The target is a bacterial BON domain-containing protein: MFNGHRPDHPLNHPPVYQIRVRGHLDRQWADWFEVSSITLEEDGNTLLTGAVVDQAALYGILKKIRDLGMPLLSINIVDRDS

The starting binder is a 121-residue nanobody: EVQLVESGGRLVRTGGSLRLSCAASGRLSSGQIVGWFRQAPGKEREVVAAILLSFGITWHADFVKGRFTISRDNAKNTVYLQMNSLKPEDTAVYYCAADNGDRRNIKWVYWGQGTQVTVSS

Computed backbone of the complex, before any changes:
């Protein structure tokens, strides 16, 4: 049985990533990073959330983080079904 | 061509405050980022804070959280770094820099000569 595929066309929706960095990044940077939202967490970290269409787009966001000197803490994919 | 000139660095006591200025003598485009960097003796240069000129939105390094604030005055073509609650570890030469305006491949292409900040106990 090959039951690994998801219903409702997940291939039509790019995966959503949550990228956590150390430091305060003003929420209005979201458009510049090409992410859906930026959230400041209580412990002084910043969470960038957005749909990422391919690996090049992901690495583009990560390169910006590195170039701005923000320490990267985590990268997670948000599960559509959760 | 853009020339950047920092000013305001001096000797201050622990707990004191200081404002650095970065005056630009050429055109900075709204797509550019201006950043403050610092370099302490024996250490690599590090980013302190940055501002995207188009909307005045900011980023601050965690080690300066709550103590330093980057800002700008478009009328004077000047970017500032307000430094409060200064500590001896903030002692460094502070530089301002502007990028190339390419958000896909950020390069810091314009640099000031630096201004010395010394924090004494």

The site centers on the target's helical residues W29 and W32, with R22 through D26 on one flank and the charged E34, K63, K64 and D67 on the other. The nanobody meets the first flank with its CDR2 loop and adjoining framework, and the second with CDR3. Numbering is sequential along each chain, with no antibody scheme.

All structures and binding outcomes here are computational predictions, and none comes from an assay. Each design is compared with the template, the best design so far, which changes only when a variant outranks it.

## Design 1: L52I and R103K

With L to I at position 52 and R to K at position 103, the predicted interface is likely worse than the template's. Binder L52 lies against target W29 and W32, while binder R103 touches W32 and forms a salt bridge with target E34. Both substitutions are conservative, but the variant has no reliable pose to show what changes.

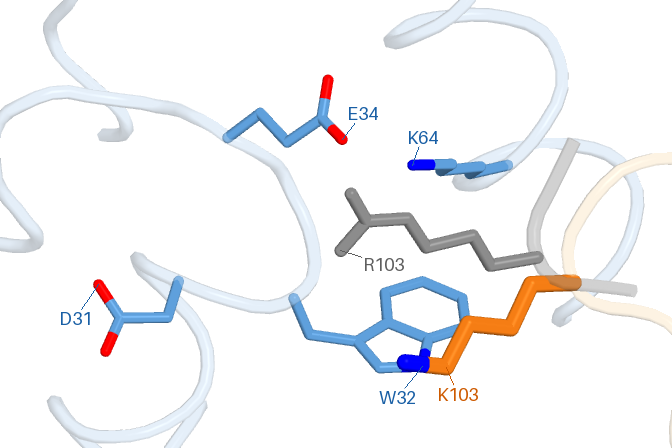
R103K near target W32 and E34, with the old side chain in gray, the new one in orange and target residues in blue. Only one of the repeated predictions is pictured each time, with dashes for its possible hydrogen bonds; the discussion ignores those that don't recur across predictions.

## Design 2: L52I

Introducing L to I at position 52 alone is predicted to lower binding. The new contacts are uncertain, but isoleucine branches closer to the backbone than leucine, so the target's two tryptophans may select for shape as well as hydrophobicity.

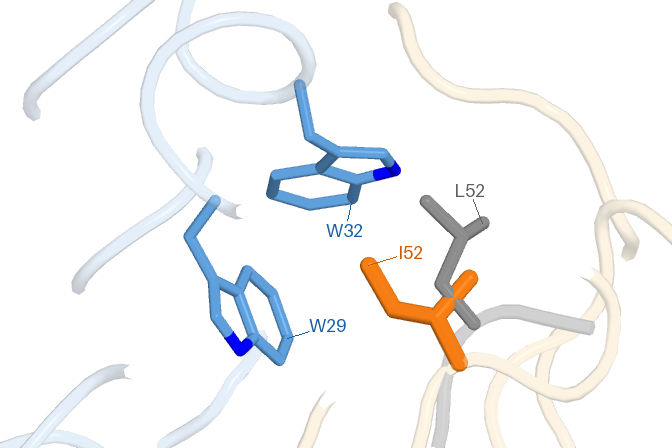
L52I beside target W29 and W32.

## Design 3: R103W

After R to W at position 103, the binder is expected to lose affinity. No dependable pose emerges. Tryptophan offers a broad surface but no positive charge, so losing the salt bridge from CDR3 to target E34 is a plausible cost.

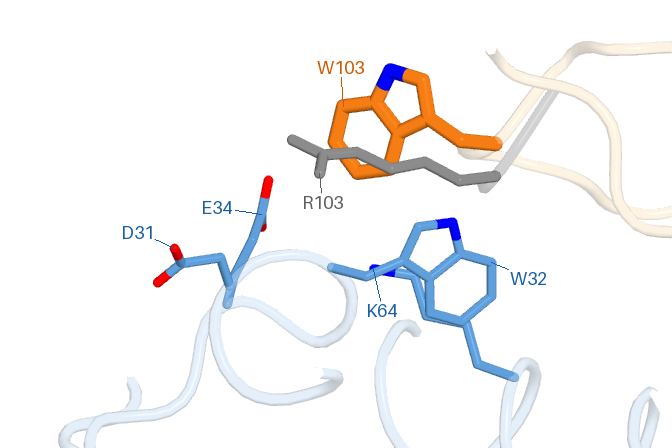
R103W laid onto the template's pose, near target W32 and E34.

## Design 4: R103P and N105P

Set against R to P at position 103 and N to P at position 105, the template has the predicted advantage. Binder N105 hydrogen-bonds to target K63, and proline side chains can replace neither that bond nor the salt bridge. They may also distort CDR3, though the variant cannot be placed with confidence.

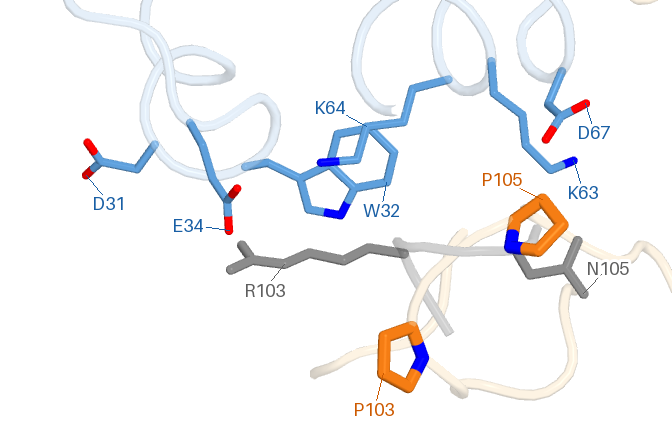
R103P and N105P laid onto the template's pose, near target W32, E34 and K63.

## Design 5: R103F

As a result of R to F at position 103, predicted affinity decreases. The binding geometry is unresolved, but a second unfavorable aromatic suggests that a ring near target W32 cannot make up for arginine's polar interactions.

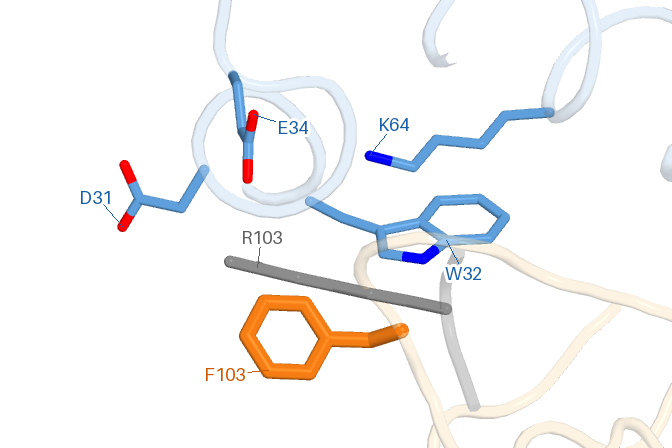
R103F with target D31, W32, E34 and K64.

## Design 6: L52V and N105W

The modelled interface for L to V at position 52 with N to W at position 105 is likely poorer than the template's. Valine has less reach toward target W29 and W32, and tryptophan replaces the small polar partner of target K63. Either could be responsible, and there is no trustworthy pose to consult.

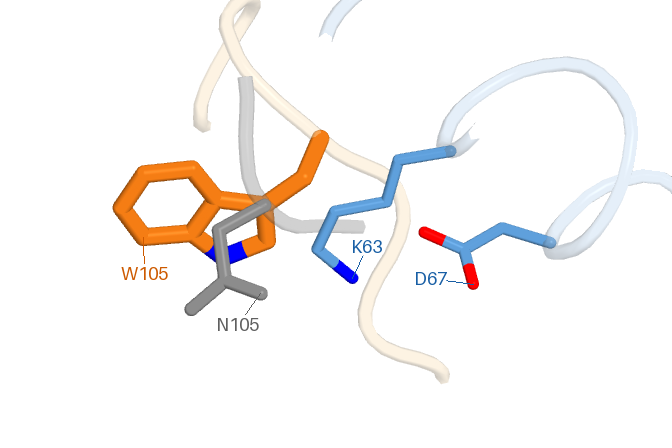
N105W laid onto the template's pose, beside target K63 and D67.

## Design 7: I57M and R104Y

Introducing I to M at position 57 and R to Y at position 104 is predicted to raise binding, and this design becomes the template. In CDR2, the more flexible M57 keeps isoleucine's contacts with target Q28 and W29. In CDR3, Y104 trades a salt bridge with target E34 for a hydrogen bond, and rests against target E34 and K64. Binder R103 also gains hydrogen bonds to the backbone of target D31 and W32.

A neutral ring may suit the neighborhood of a lysine better than another positive charge does, but neither substitution can be credited alone.

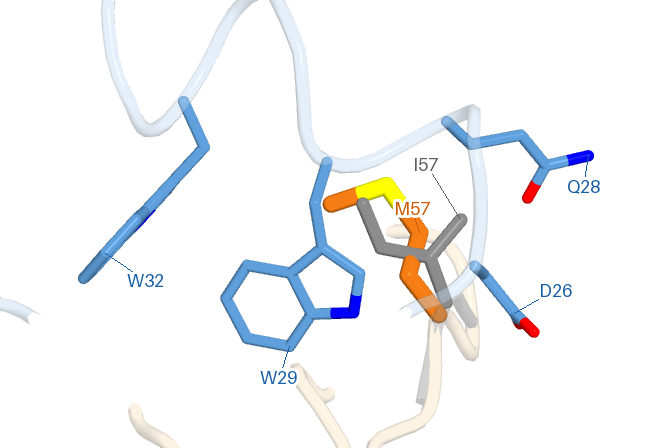
I57M with target D26, Q28, W29 and W32.

## Design 8: Y104F and N105M

After Y to F at position 104 and N to M at position 105, the binder shows a large predicted loss in affinity. The pair removes the groups that hydrogen-bond to target E34 and K63. Although the pose is uncertain, this charged flank seems to prefer polar partners.

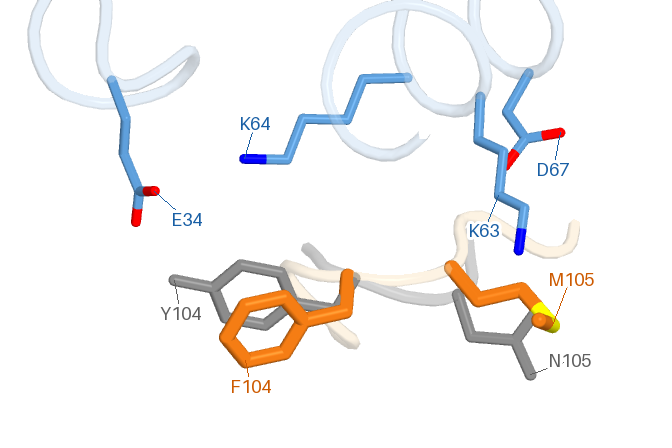
Y104F and N105M near target E34, K63 and K64.

## Design 9: M57L and Y104R

Against M to L at position 57 and Y to R at position 104, the computed advantage goes to the template. Binder L57 still touches target Q28 and W29, and R104 restores the salt bridge to target E34 but gives up contact with K64. Elsewhere, binder T58 loses backbone hydrogen bonds with target D26, and binder I33 loses contact with target W29. Those losses may outweigh the recovered charge pair.

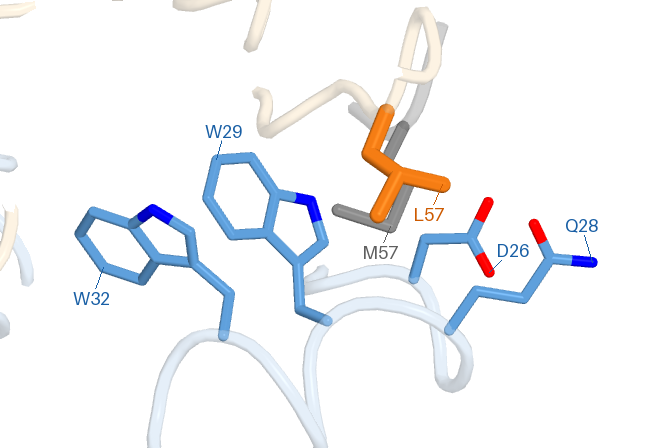
M57L with target D26, Q28, W29 and W32.

## Design 10: I106V

With I to V at position 106, predicted affinity holds about level, and the template keeps isoleucine. The shorter valine retains contact with target W32 and D67, including a backbone hydrogen bond to D67, but no longer reaches K64 or L68. Binder R103 also loses its bond to the backbone of target W32. These lost contacts appear to matter little here.

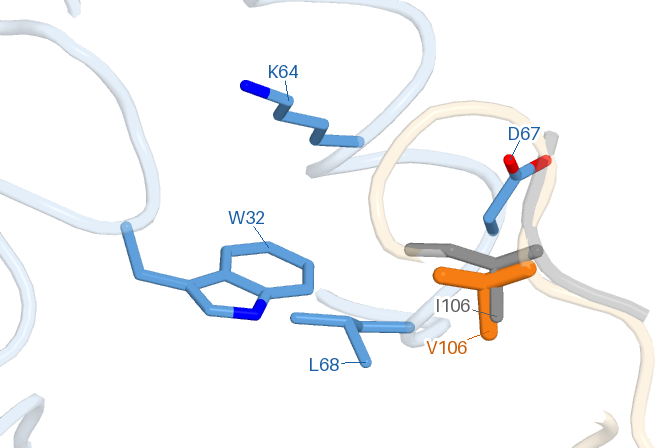
I106V among target W32, K64, D67 and L68.

## Design 11: F55G

The predicted interface for F to G at position 55 is likely better than the template's, so G55 is carried forward. The phenylalanine in CDR2 has no consistent target contact, and glycine only grazes target Q28. Binder W59 gains a hydrogen bond to the backbone of target R22. Direct contacts explain little, though glycine's backbone freedom may help the loop settle.

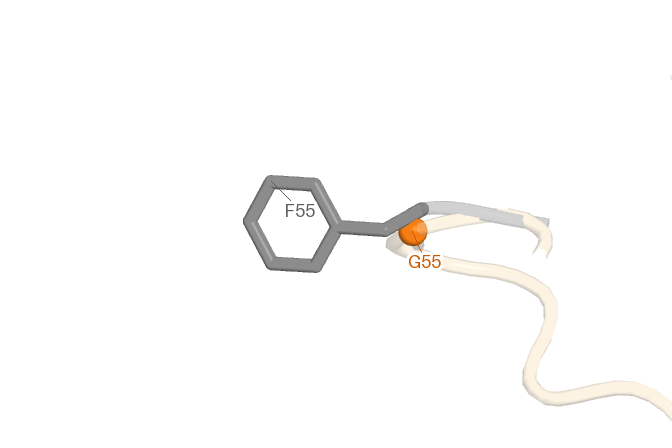
F55G, with no target residue close enough to be drawn.

## Design 12: W59F

Introducing W to F at position 59 is expected to raise binding, and F59 joins the template. The smaller ring keeps tryptophan's contacts with target G23, H24, L25 and M70 while giving up the hydrogen bond to the backbone of target R22. Phenylalanine may fit this patch more comfortably, but the contacts alone do not explain the gain.

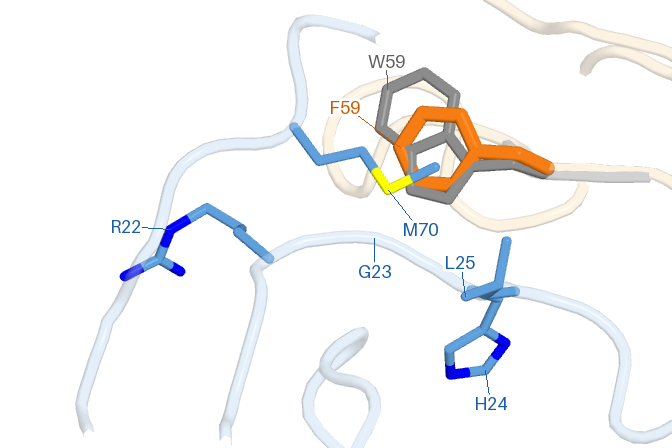
W59F with target R22, G23, H24, L25 and M70.

## Design 13: N105Q

After N to Q at position 105, modelled affinity falls far below the template's. Glutamine is just one methylene longer, yet it loses the hydrogen bond to target K63 and only brushes D67. Binder Y104 loses its bond to target E34, and both it and binder I106 lose contact with target K64. The extra length seems to unsettle this whole stretch of CDR3.

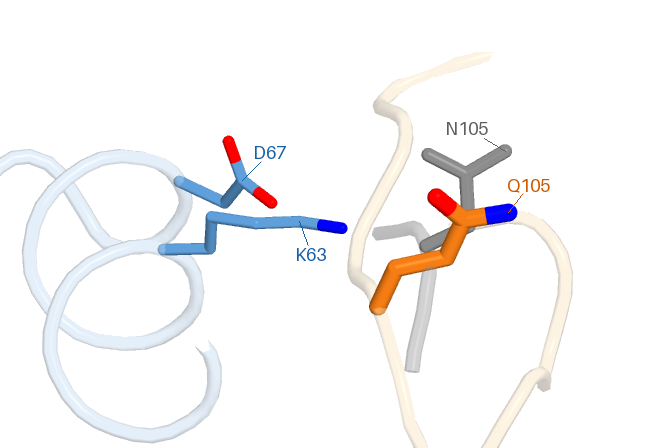
N105Q beside target K63 and D67.

## Design 14: R103M and N105K

Compared with R to M at position 103 and N to K at position 105, the template has a large predicted advantage. Methionine cannot reproduce arginine's salt bridge or its hydrogen bonds, and lysine could repel target K63. Both are inferences from chemistry, since the variant's placement is unclear.

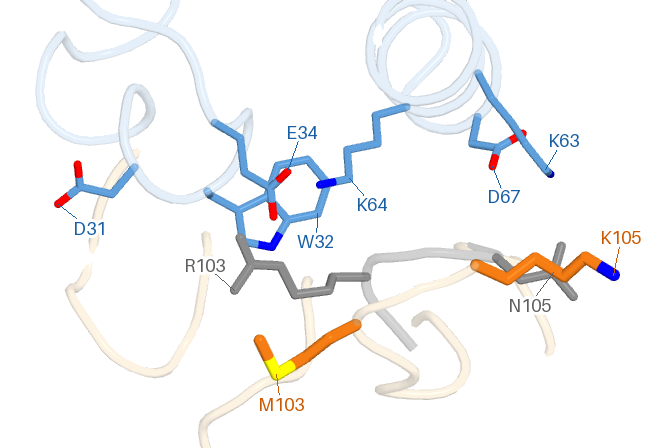
R103M and N105K near target W32, E34 and K63.

## Design 15: R103Y and I106S

As a result of R to Y at position 103 and I to S at position 106, computed affinity drops sharply. No convincing pose is available. Tyrosine removes the charge paired with target E34, while serine, unlike the tolerated valine, offers little nonpolar surface to target W32. Either change could contribute.

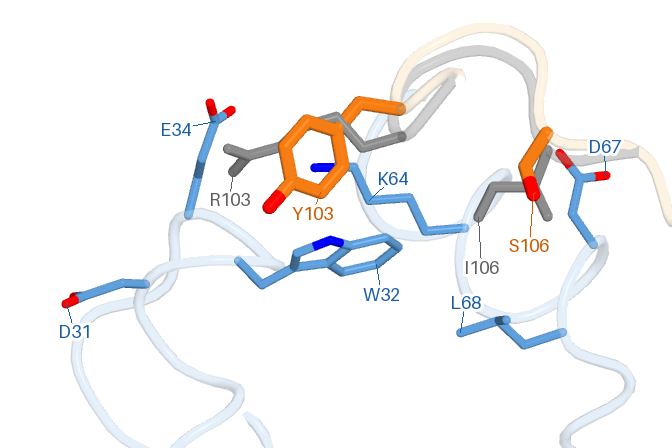
R103Y and I106S laid onto the template's pose, near target W32, E34, D67 and L68.

## Design 16: F59V and Y104H

With F to V at position 59 and Y to H at position 104, the modelled interface is likely worse than the template's. Binder V59 reaches target L25 and M70 but not G23 or H24, and binder H104 makes only glancing contact with target E34 and K64. Target L68 exchanges binder W108 for I33 and V47, and binder R103 loses its bond to the backbone of target W32. Both new side chains may be too small for their patches.

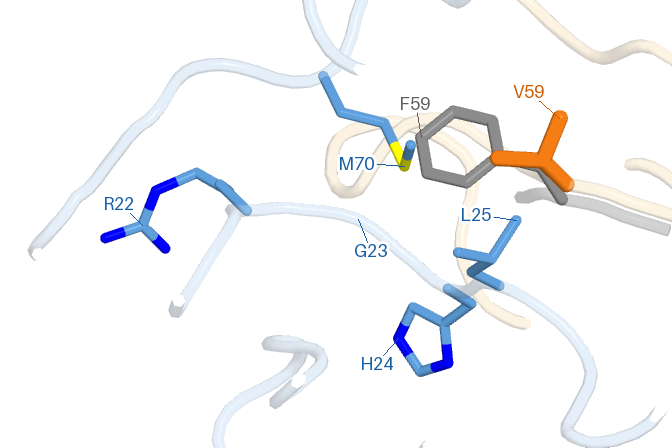
F59V with target G23, H24, L25 and M70.

## Design 17: L52F

Introducing L to F at position 52 is predicted to lower binding greatly. Phenylalanine touches target W29 and W32 just as leucine does, so the contacts do not account for the drop. Together with the isoleucine result, it suggests a closely fitted space that favors leucine's shape.

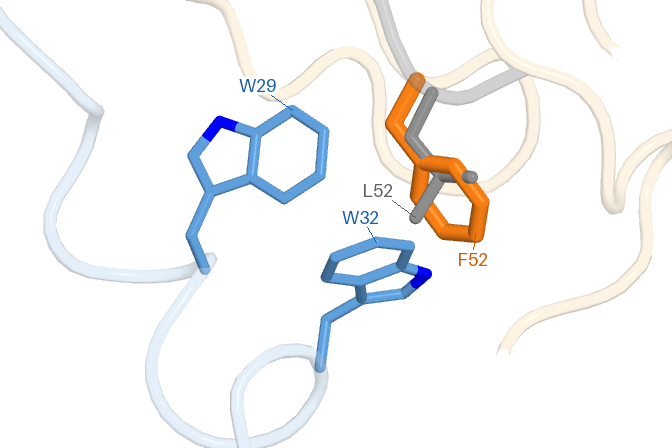
L52F beside target W29 and W32.

## Design 18: R103N and Y104F

After R to N at position 103 and Y to F at position 104, the binder shows a large expected loss in affinity. Binder N103 touches and hydrogen-bonds to target W32, but lacks arginine's links to D31 and E34. Binder F104 makes a backbone hydrogen bond to target K63 in place of tyrosine's contacts with E34 and K64. Neither position now engages target E34, which probably contributes.

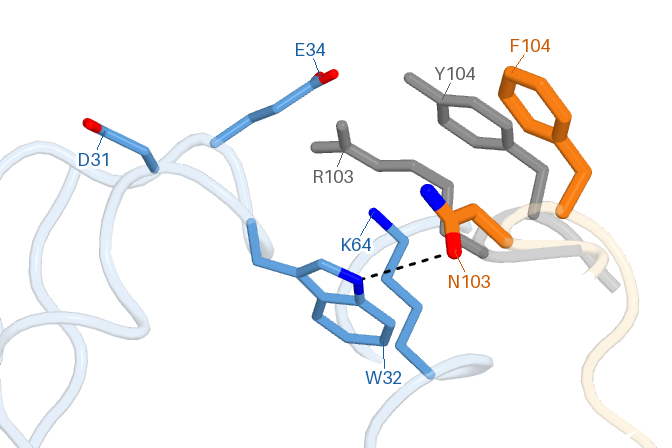
R103N and Y104F with target D31, W32, E34 and K64.

## What this target wants

The best overall is design 12, which carries I57M, R104Y, F55G and W59F: EVQLVESGGRLVRTGGSLRLSCAASGRLSSGQIVGWFRQAPGKEREVVAAILLSGGMTFHADFVKGRFTISRDNAKNTVYLQMNSLKPEDTAVYYCAADNGDRYNIKWVYWGQGTQVTVSS

It ranks far above the start in predicted binding, and its interface is modelled with moderate confidence.

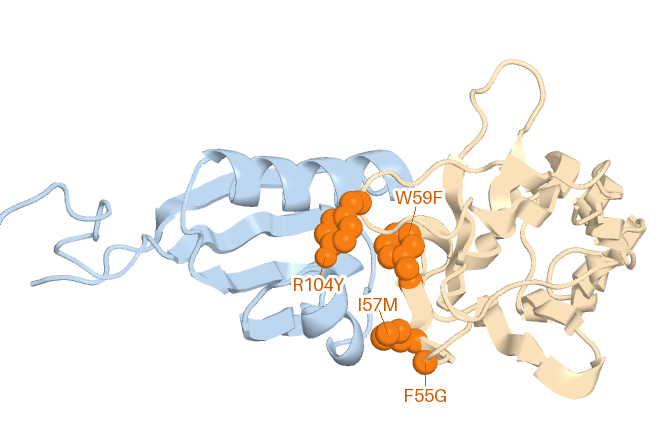
The whole final complex, with the target in pale blue, the binder in pale orange and side chains that differ from the start as orange spheres.

The predictions favor well-fitted hydrophobic side chains around target W29 and W32, supplied by binder I33, L52, M57 and I106. Position 52 prefers leucine to both isoleucine and phenylalanine, whereas position 106 tolerates valine. Elsewhere in CDR2, phenylalanine at 59 suits the patch around target L25 and M70, and glycine at 55 is preferred to a ring with no steady partner. Binder T58 and H60 pair with the target backbone and binder D62 forms a salt bridge with target R22, though these positions, like 33, are never varied.

On the charged flank, the predictions favor polar groups with a particular reach: arginine at 103 for target E34 and the nearby backbone, and asparagine at 105 for target K63. Tyrosine at 104 spans target E34 and K64, although its predicted benefit is seen only together with binder M57. They argue against aromatics at 103, a longer side chain at 105, and combinations that strip CDR3 of its hydrogen bonds to this flank.